The target is a carbohydrate kinase PfkB domain-containing protein from Chloroflexota.

Target sequence: MSTGELKSTTPFLRFAVAGSLTRDYLVLPDGRVAVDILGGNLLYTAAGIALWDEAIGLLARISEDYPQEWLHQIKARGMDIRGIQVDIEPLEQRNFIAYPMLDQVAYDNPLAHFSRVGKPFPKSLLGYQPKNPGSINLMSQDTALRFKDIPFDFFDVTAAHICAMDYPSQTRLPSYLRQGHVATISLQASDDYMGSIYWERIGTVLKGINAFICTEKQIRNLFLGRSSDLWEMAEALTAFGTEFVVILTNNRRYFLYDQITKRKYEIPAYTTEIIDPTGSLESFCGGFLAGLRSHHQPLLSAMQGSISASITQEGIGPFYCMDSLPRLVNARLESLKLSVIQV

Starting minibinder sequence: MSEKEKEEEKELFREFLRFMLKRLGEIIELIEAGSSGAEEAREQAEKAIMLMRNFIEDIENEDYKRFLRLIIGKVSRGEVREAYREIEKELRK

Structure prediction before any mutation:
Amino acid sequence: MSTGELKSTTPFLRFAVAGSLTRDYLVLPDGRVAVDILGGNLLYTAAGIALWDEAIGLLARISEDYPQEWLHQIKARGMDIRGIQVDIEPLEQRNFIAYPMLDQVAYDNPLAHFSRVGKPFPKSLLGYQPKNPGSINLMSQDTALRFKDIPFDFFDVTAAHICAMDYPSQTRLPSYLRQGHVATISLQASDDYMGSIYWERIGTVLKGINAFICTEKQIRNLFLGRSSDLWEMAEALTAFGTEFVVILTNNRRYFLYDQITKRKYEIPAYTTEIIDPTGSLESFCGGFLAGLRSHHQPLLSAMQGSISASITQEGIGPFYCMDSLPRLVNARLESLKLSVIQV
Amino acid sequence: MSEKEKEEEKELFREFLRFMLKRLGEIIELIEAGSSGAEEAREQAEKAIMLMRNFIEDIENEDYKRFLRLIIGKVSRGEVREAYREIEKELRK
Repeated sequence: MSTGELKSTTPFLRFAVAGSLTRDYLVLPDGRVAVDILGGNLLYTAAGIALWDEAIGLLARISEDYPQEWLHQIKARGMDIRGIQVDIEPLEQRNFIAYPMLDQVAYDNPLAHFSRVGKPFPKSLLGYQPKNPGSINLMSQDTALRFKDIPFDFFDVTAAHICAMDYPSQTRLPSYLRQGHVATISLQASDDYMGSIYWERIGTVLKGINAFICTEKQIRNLFLGRSSDLWEMAEALTAFGTEFVVILTNNRRYFLYDQITKRKYEIPAYTTEIIDPTGSLESFCGGFLAGLRSHHQPLLSAMQGSISASITQEGIGPFYCMDSLPRLVNARLESLKLSVIQV
Repeated sequence: MSEKEKEEEKELFREFLRFMLKRLGEIIELIEAGSSGAEEAREQAEKAIMLMRNFIEDIENEDYKRFLRLIIGKVSRGEVREAYREIEKELRK
């Protein structure tokens, strides 16, 4: 029997992204619809990374009936799909989003929204029931990925992102990945716990998290009765050990609080025309993490995030931004550097 | 467990052992770096123990669990090279 060393043939991964895969039904601000298309916050985040870097491993649960051809398309885009686990239990993967106006979003009443824009209601959306954000029932641990569902070479990544998903996954997955070589974990807030009645749980979410990304609506709901100043809120969250807090404001700017330097930055959204707002904050998270891994400069990373988001908003679907010309990306980054405000 | 499931768990266990050899090898290198590596070696050893505990929670086979608990004990006592050699021996079976 040979005792010689075996050379590794496993892929080298730089990023792990955990989140959801969906079948998207979109009613867009200009009245266009997208019916049963590939989606999910997992892919928007991964595509936001892919604009800047590569070697991305995906972690998600899917039901058996999720289209196999879509998994092949994800793999054909260069993403590692070994961490996408088929669940025996049925999983609702349909996702409905409507934009009655550019600055308005709706998640319910799909029949009314398709009717409003003069489009037939898709039969494949029959029986869809939107979930109530912030429901205590979404705090169950039964839907979380197990340790053995993570391919072992995913523990070699140095950067990871946890998309908005159930509370058990957002608290369990970072603790698993911290047992590997991860240096940077970013996490996008879930509506499930961004409310003042869940204040006692936020420290558990932030444990072992380097960067926390949320919306102004989310953080105001969390701090109701405690603070009304966004910078005060961001600073308060760093007390749980996070280094960076990013808030997407109602005015479409990114507030970045850097606890290491105590500096505050406002980064504008770089957007000239918005076709589809879906997934823009997720794509921001991807660009932000890519920058943190590459050069660990939080301001430049947030600018990369803003560029990822801006390009994502100009088309439909998670892969739109990946087809962008490098010259456009570089031009937007240089222009954005002139618009950053240190507070 | 079916015979197919038992064979799948055996292959998963062997893949985990190979992964642990890589991690223990890294710890050994840190220990051999002297005082500058000692704190990181201790930290990485604690992480390796947690990886094994998490794996134990997700498997059924009691012999695999017993083996990993033995390895955890060796690592926690600083016997990292001995743990490494035990895993090599187990993989040769």

Every structure and every effect on binding described here is a computed prediction, not a measurement.

Q: The first step mutates the binder from L to M at position 51, in its second helix. L51 packs against the target's F147, F155 and Q179. What happens to predicted affinity?

A: It increases, and this design becomes the running best. M51 keeps the same packing partners, and its backbone now forms a hydrogen bond with Q179. The binder's N54 also bonds to Q179, while its E26 loses a hydrogen bond to the target's H181. Methionine is nonpolar like leucine but unbranched and more flexible, which may let the helix settle better against Q179.

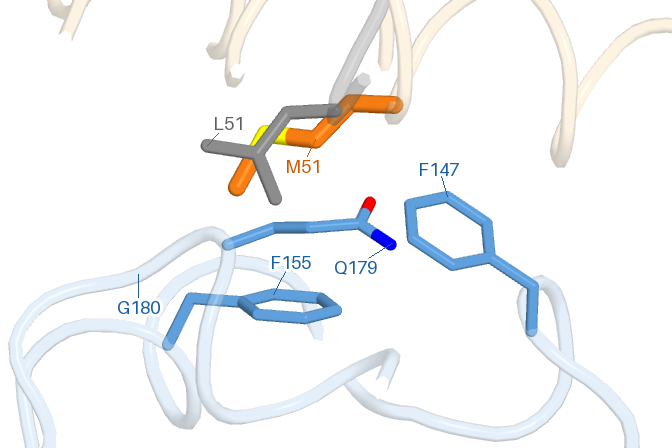
L to M at position 51, with the old side chain in gray, the new one in orange, and target residues F147, F155, Q179 and G180 in blue. Throughout, dashed lines are the polar contacts of just the one model drawn; the text follows the consensus of the predictions, so the two can differ.

Q: In the same helix, the binder's F55 lies against the target's F147 and F152. What does F to L at position 55 do?

A: Predicted binding is essentially unchanged, so the running best keeps F55. Leucine still touches F147 but no longer reaches F152. That contact appears dispensable, perhaps because the binder's first helix already covers F152.

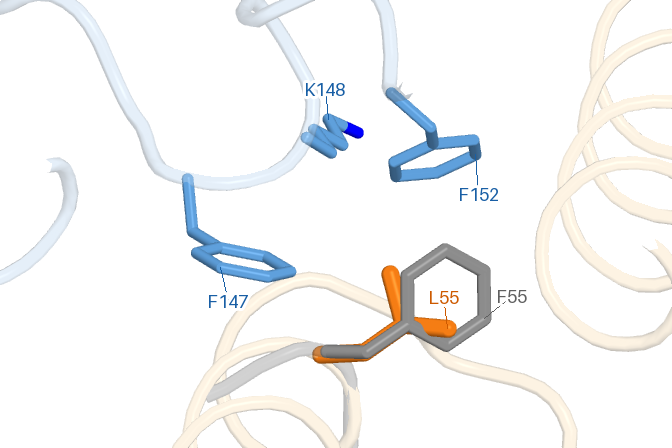
F to L at position 55, beside target residues F147, K148 and F152.

Q: The binder's K47, also in the second helix, rests on the target's Q179. How does K to Q at position 47 fare?

A: Predicted affinity falls, and K47 stays. Glutamine still rests on Q179, so the contacts do not explain the drop. Lysine's positive charge or longer reach may matter here.

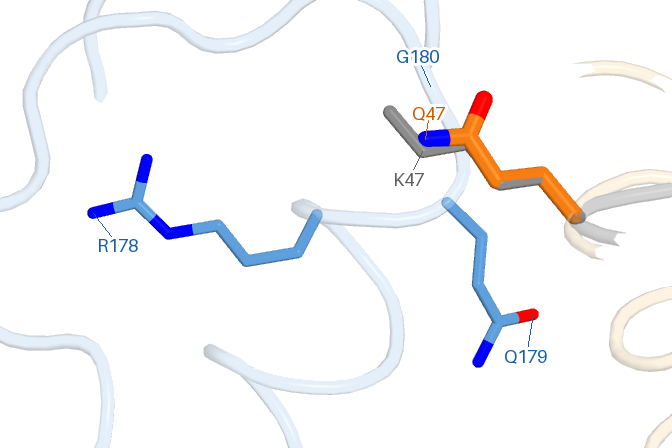
K to Q at position 47, near target residues R178, Q179 and G180.

Q: This step combines F to N at position 16 with D to E at position 58. F16, in the first helix, packs against the target's F147 and F152. D58, in the second, hydrogen-bonds to the backbone of F147 and K148, and also meets K148 through packing and a bond from its own backbone. What follows?

A: The modelled interface deteriorates sharply, and neither mutation is kept. The binder has no reliable predicted placement, so there are no new contacts to read. Asparagine puts a polar group where an aromatic ring met a nonpolar patch, and glutamate may be too long for aspartate's backbone bonds. Either or both could be responsible.

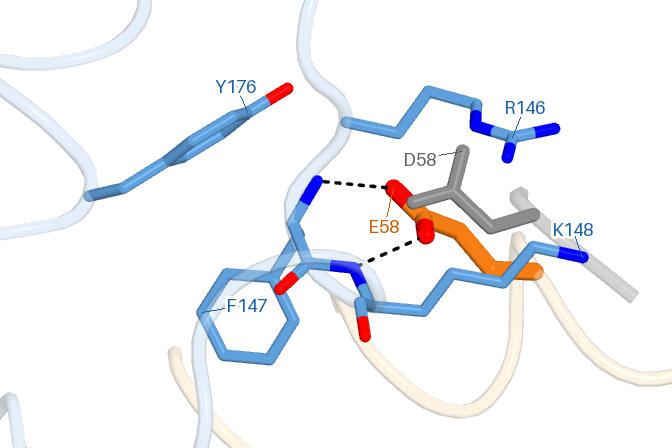
D to E at position 58, with target residues R146, F147, K148 and Y176.

Q: The binder's K22, in the first helix, forms a salt bridge with the target's D156. Its N54, in the second, packs against F147 and Y176 and hydrogen-bonds to Q179. What comes of K to Q at position 22 together with N to E at position 54?

A: Predicted binding is reduced, and the pair is dropped. Neutral Q22 cannot form a salt bridge and only grazes D156. E54 keeps the packing but loses the bond to Q179. Both losses are plausible causes, and this step cannot separate them.

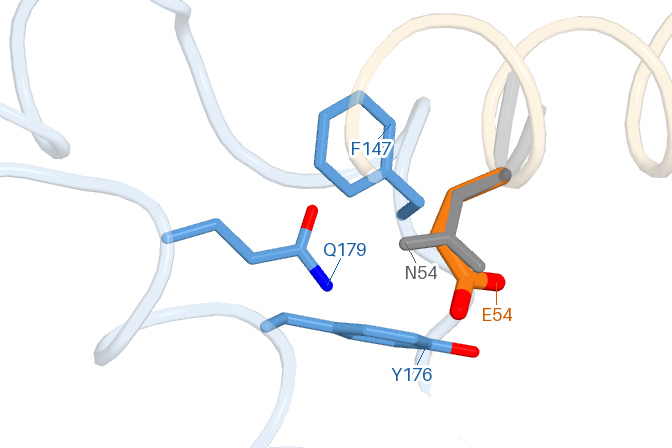
N to E at position 54, among target residues F147, Y176 and Q179.

Q: What about K to M at position 47 along with D to L at position 58? In the running best, K47 leans on the target's Q179, while D58 bonds to the backbone of F147 and K148.

A: Predicted affinity decreases steeply, so both original residues remain. The model finds no convincing way to seat this variant. Leucine's side chain cannot make hydrogen bonds, and methionine removes the charge at position 47, but the share of each in the loss is unknown.

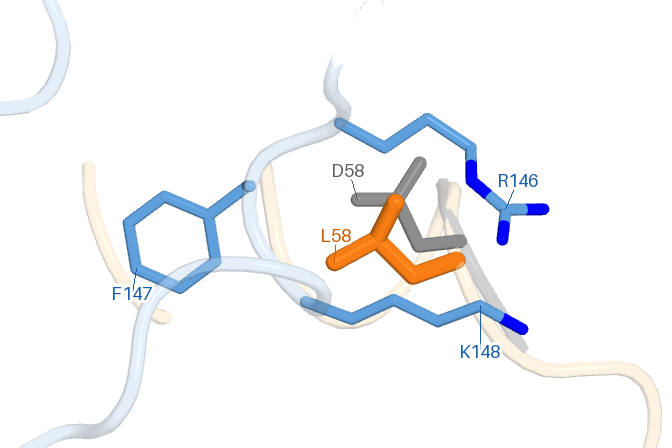
D to L at position 58, overlaid on the earlier design's pose, with target residues R146, F147 and K148.

Q: The binder's N54 touches the target's F147 and Y176 and hydrogen-bonds to Q179. What is the effect of N to Q at position 54 alone?

A: The modelled interface deteriorates, and N54 is retained. Q54 packs against the same rings, but both its bond to Q179 and the one from the binder's M51 backbone disappear. The binder's E26 regains its bond to H181 and its F55 now touches K148, without making up the loss. Glutamate also lost the Q179 bond here, suggesting that an extra methylene places the polar group too far out.

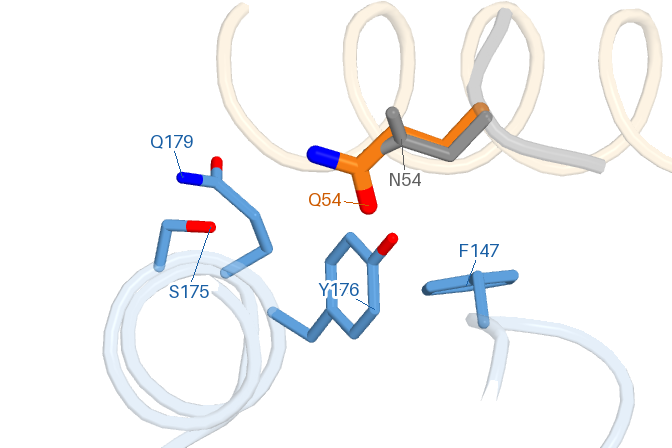
N to Q at position 54, with target residues F147, S175, Y176 and Q179.

Q: The ring of the binder's F16 contacts the target's F147 and F152. How does predicted affinity respond to F to M at position 16?

A: It falls, leaving the running best as it is. M16 touches F152 but loses F147. Nonpolar character alone seems insufficient here, and a broad aromatic ring probably spans the target's phenylalanines better.

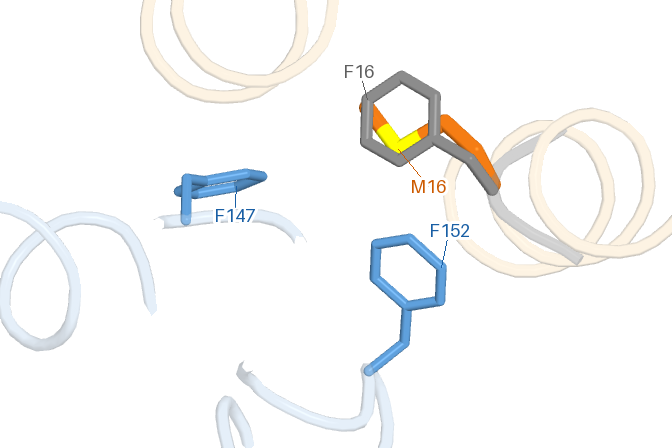
F to M at position 16, next to target residues F147 and F152.

Q: The binder's Q44, in the second helix, and K74, in the third, have no lasting contact with the target. What results from Q to L at position 44 plus K to L at position 74?

A: Predicted binding stays about the same, and the pair is not adopted. Neither leucine engages the target consistently, so the added nonpolar surface probably has nothing to bury itself against.

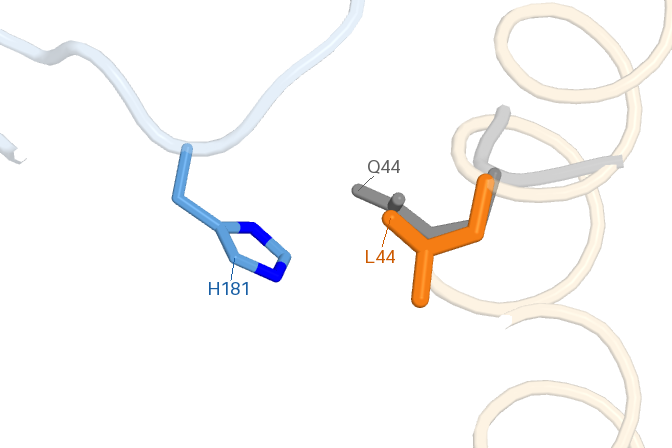
Q to L at position 44, with target residue H181.

Q: In the binder's first helix, L12 packs against the target's K148 and F152. What does L to E at position 12 bring?

A: Predicted affinity falls a long way, and L12 stays. E12 forms a salt bridge with K148 but gives up the packing on F152. Elsewhere, the binder's F55 picks up K148 and its D58 picks up R146. The likely lesson is that an exposed charge pair cannot replace nonpolar cover, especially when it puts a charge beside an aromatic patch.

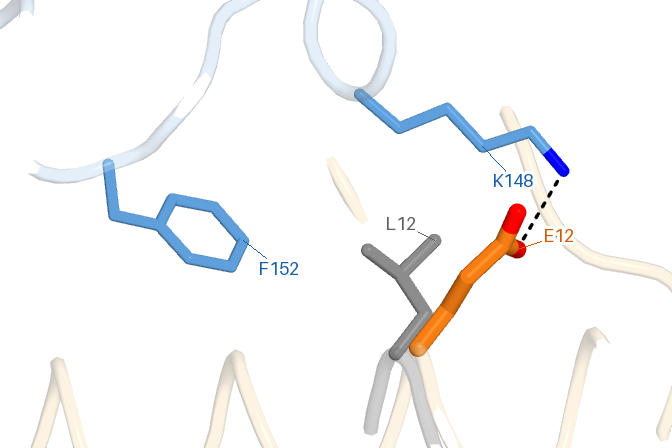
L to E at position 12, beside target residues K148 and F152.

Q: Near the start of the first helix, the binder's K4 makes no regular contact with the target. What happens with K to R at position 4?

A: Predicted binding is effectively unchanged, and the mutation is not carried forward. Arginine keeps the positive charge and likewise stays clear of the target, which probably explains the lack of effect.

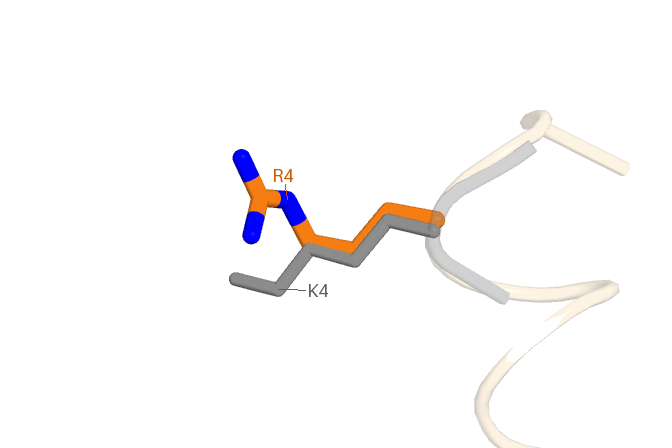
K to R at position 4, with no target residue near enough to draw.

Q: This step pairs Q to L at position 44 with F to L at position 55. Q44 has no stable target partner, whereas F55 touches F147 and F152. How does the combination do?

A: Predicted affinity holds roughly level, so the running best stands. L44 just brushes the target's H181, and L55 again keeps F147 while losing F152. This supports the idea that position 55 tolerates a smaller nonpolar side chain.

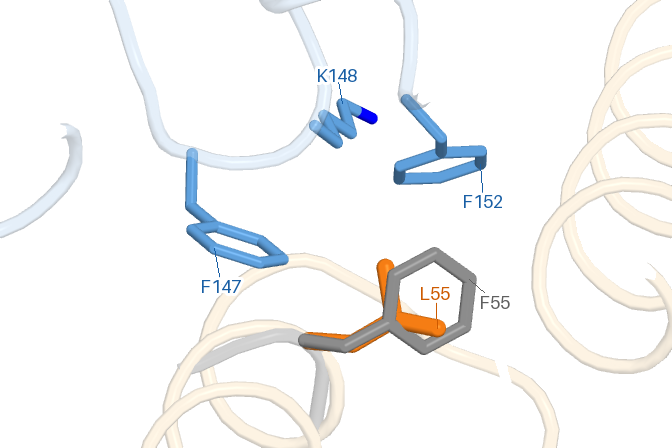
F to L at position 55, shown with target residues F147, K148 and F152.

Q: Neither the binder's E29, in the first helix, nor its K74, in the third, is in sustained contact with the target. What is the result of E to A at position 29 with K to L at position 74?

A: Predicted binding is improved, and both mutations join M51 in the new running best. Neither new residue makes a lasting target contact, so direct contacts do not explain the gain. Alanine favors helices and might steady the binder. However, A29 is never tried alone, and L74 made no evident difference alongside L44, so the credit stays with the pair.

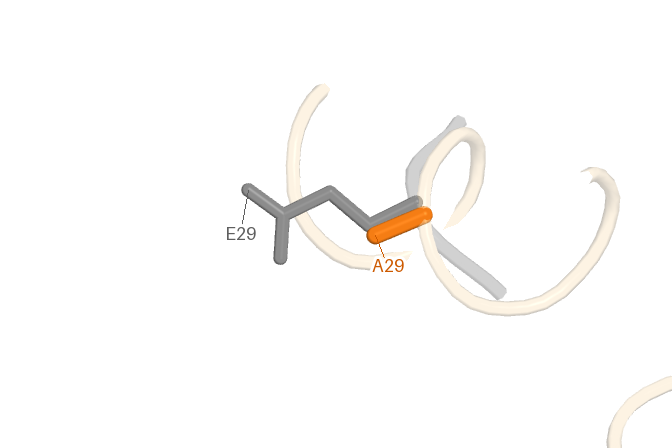
E to A at position 29, with no target residue within drawing range.

Q: The binder's E15, in the first helix, lies against the target's F152, and its D58 bonds to the backbone of F147 and K148. What follows from E to P at position 15 and D to S at position 58?

A: Predicted affinity decreases greatly, and both mutations are discarded. P15 still touches F152. S58 keeps its packing and its own backbone's bond to K148, but the bonds to the target's backbone vanish. The binder's F16 also loses F147. Proline may distort the helix and serine may be too short to stand in for aspartate, though neither effect is isolated.

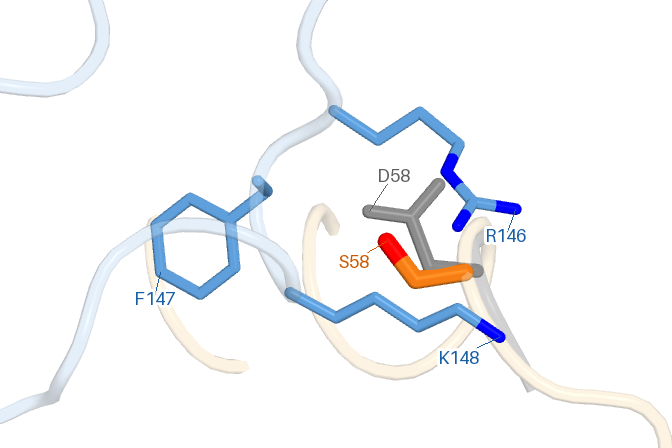
D to S at position 58, with target residues R146, F147 and K148.

The best design overall carries L to M at position 51, E to A at position 29 and K to L at position 74. Its predicted binding is much improved over the start, and its interface is modelled with confidence.

Final sequence: MSEKEKEEEKELFREFLRFMLKRLGEIIALIEAGSSGAEEAREQAEKAIMMMRNFIEDIENEDYKRFLRLIIGLVSRGEVREAYREIEKELRK

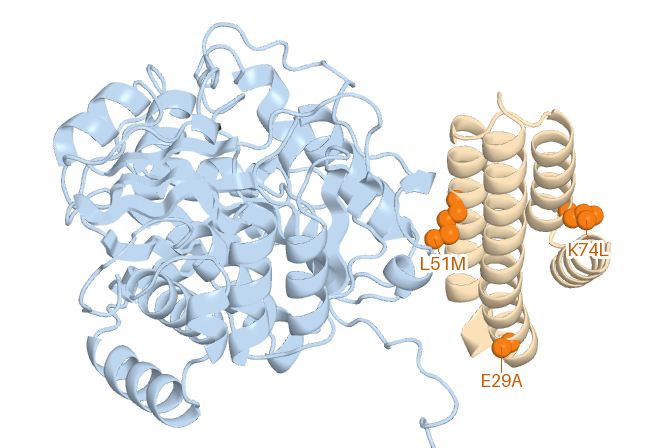
The whole final complex, with the target in pale blue, the binder in pale orange and the side chains that differ from the start as orange spheres.

The predictions favor a binder that covers the target's F147, F152 and F155 with nonpolar side chains from its first two helices. That means leucine at position 12, phenylalanine at 16 and methionine at 51, with phenylalanine or leucine at 55. F19 also lies on this patch but is untested.

Around the patch, the predictions favor polar residues of the right reach. The binder's short N54 bonds to Q179, and its K47 rests on Q179 and, in the final design, bonds to the backbone of R178. K22 pairs with D156 and D58 bonds to the backbone of F147 and K148. Both look worth keeping, although they are only changed alongside other mutations, and every variant that replaces D58 is predicted to bind far worse. Away from the interface, A29 and L74 are favored together.

The changes to avoid, on these predictions, are a negative charge at position 12, loss of the ring at 16, glutamine at 47, a longer side chain at 54 and, less certainly, proline within the first helix.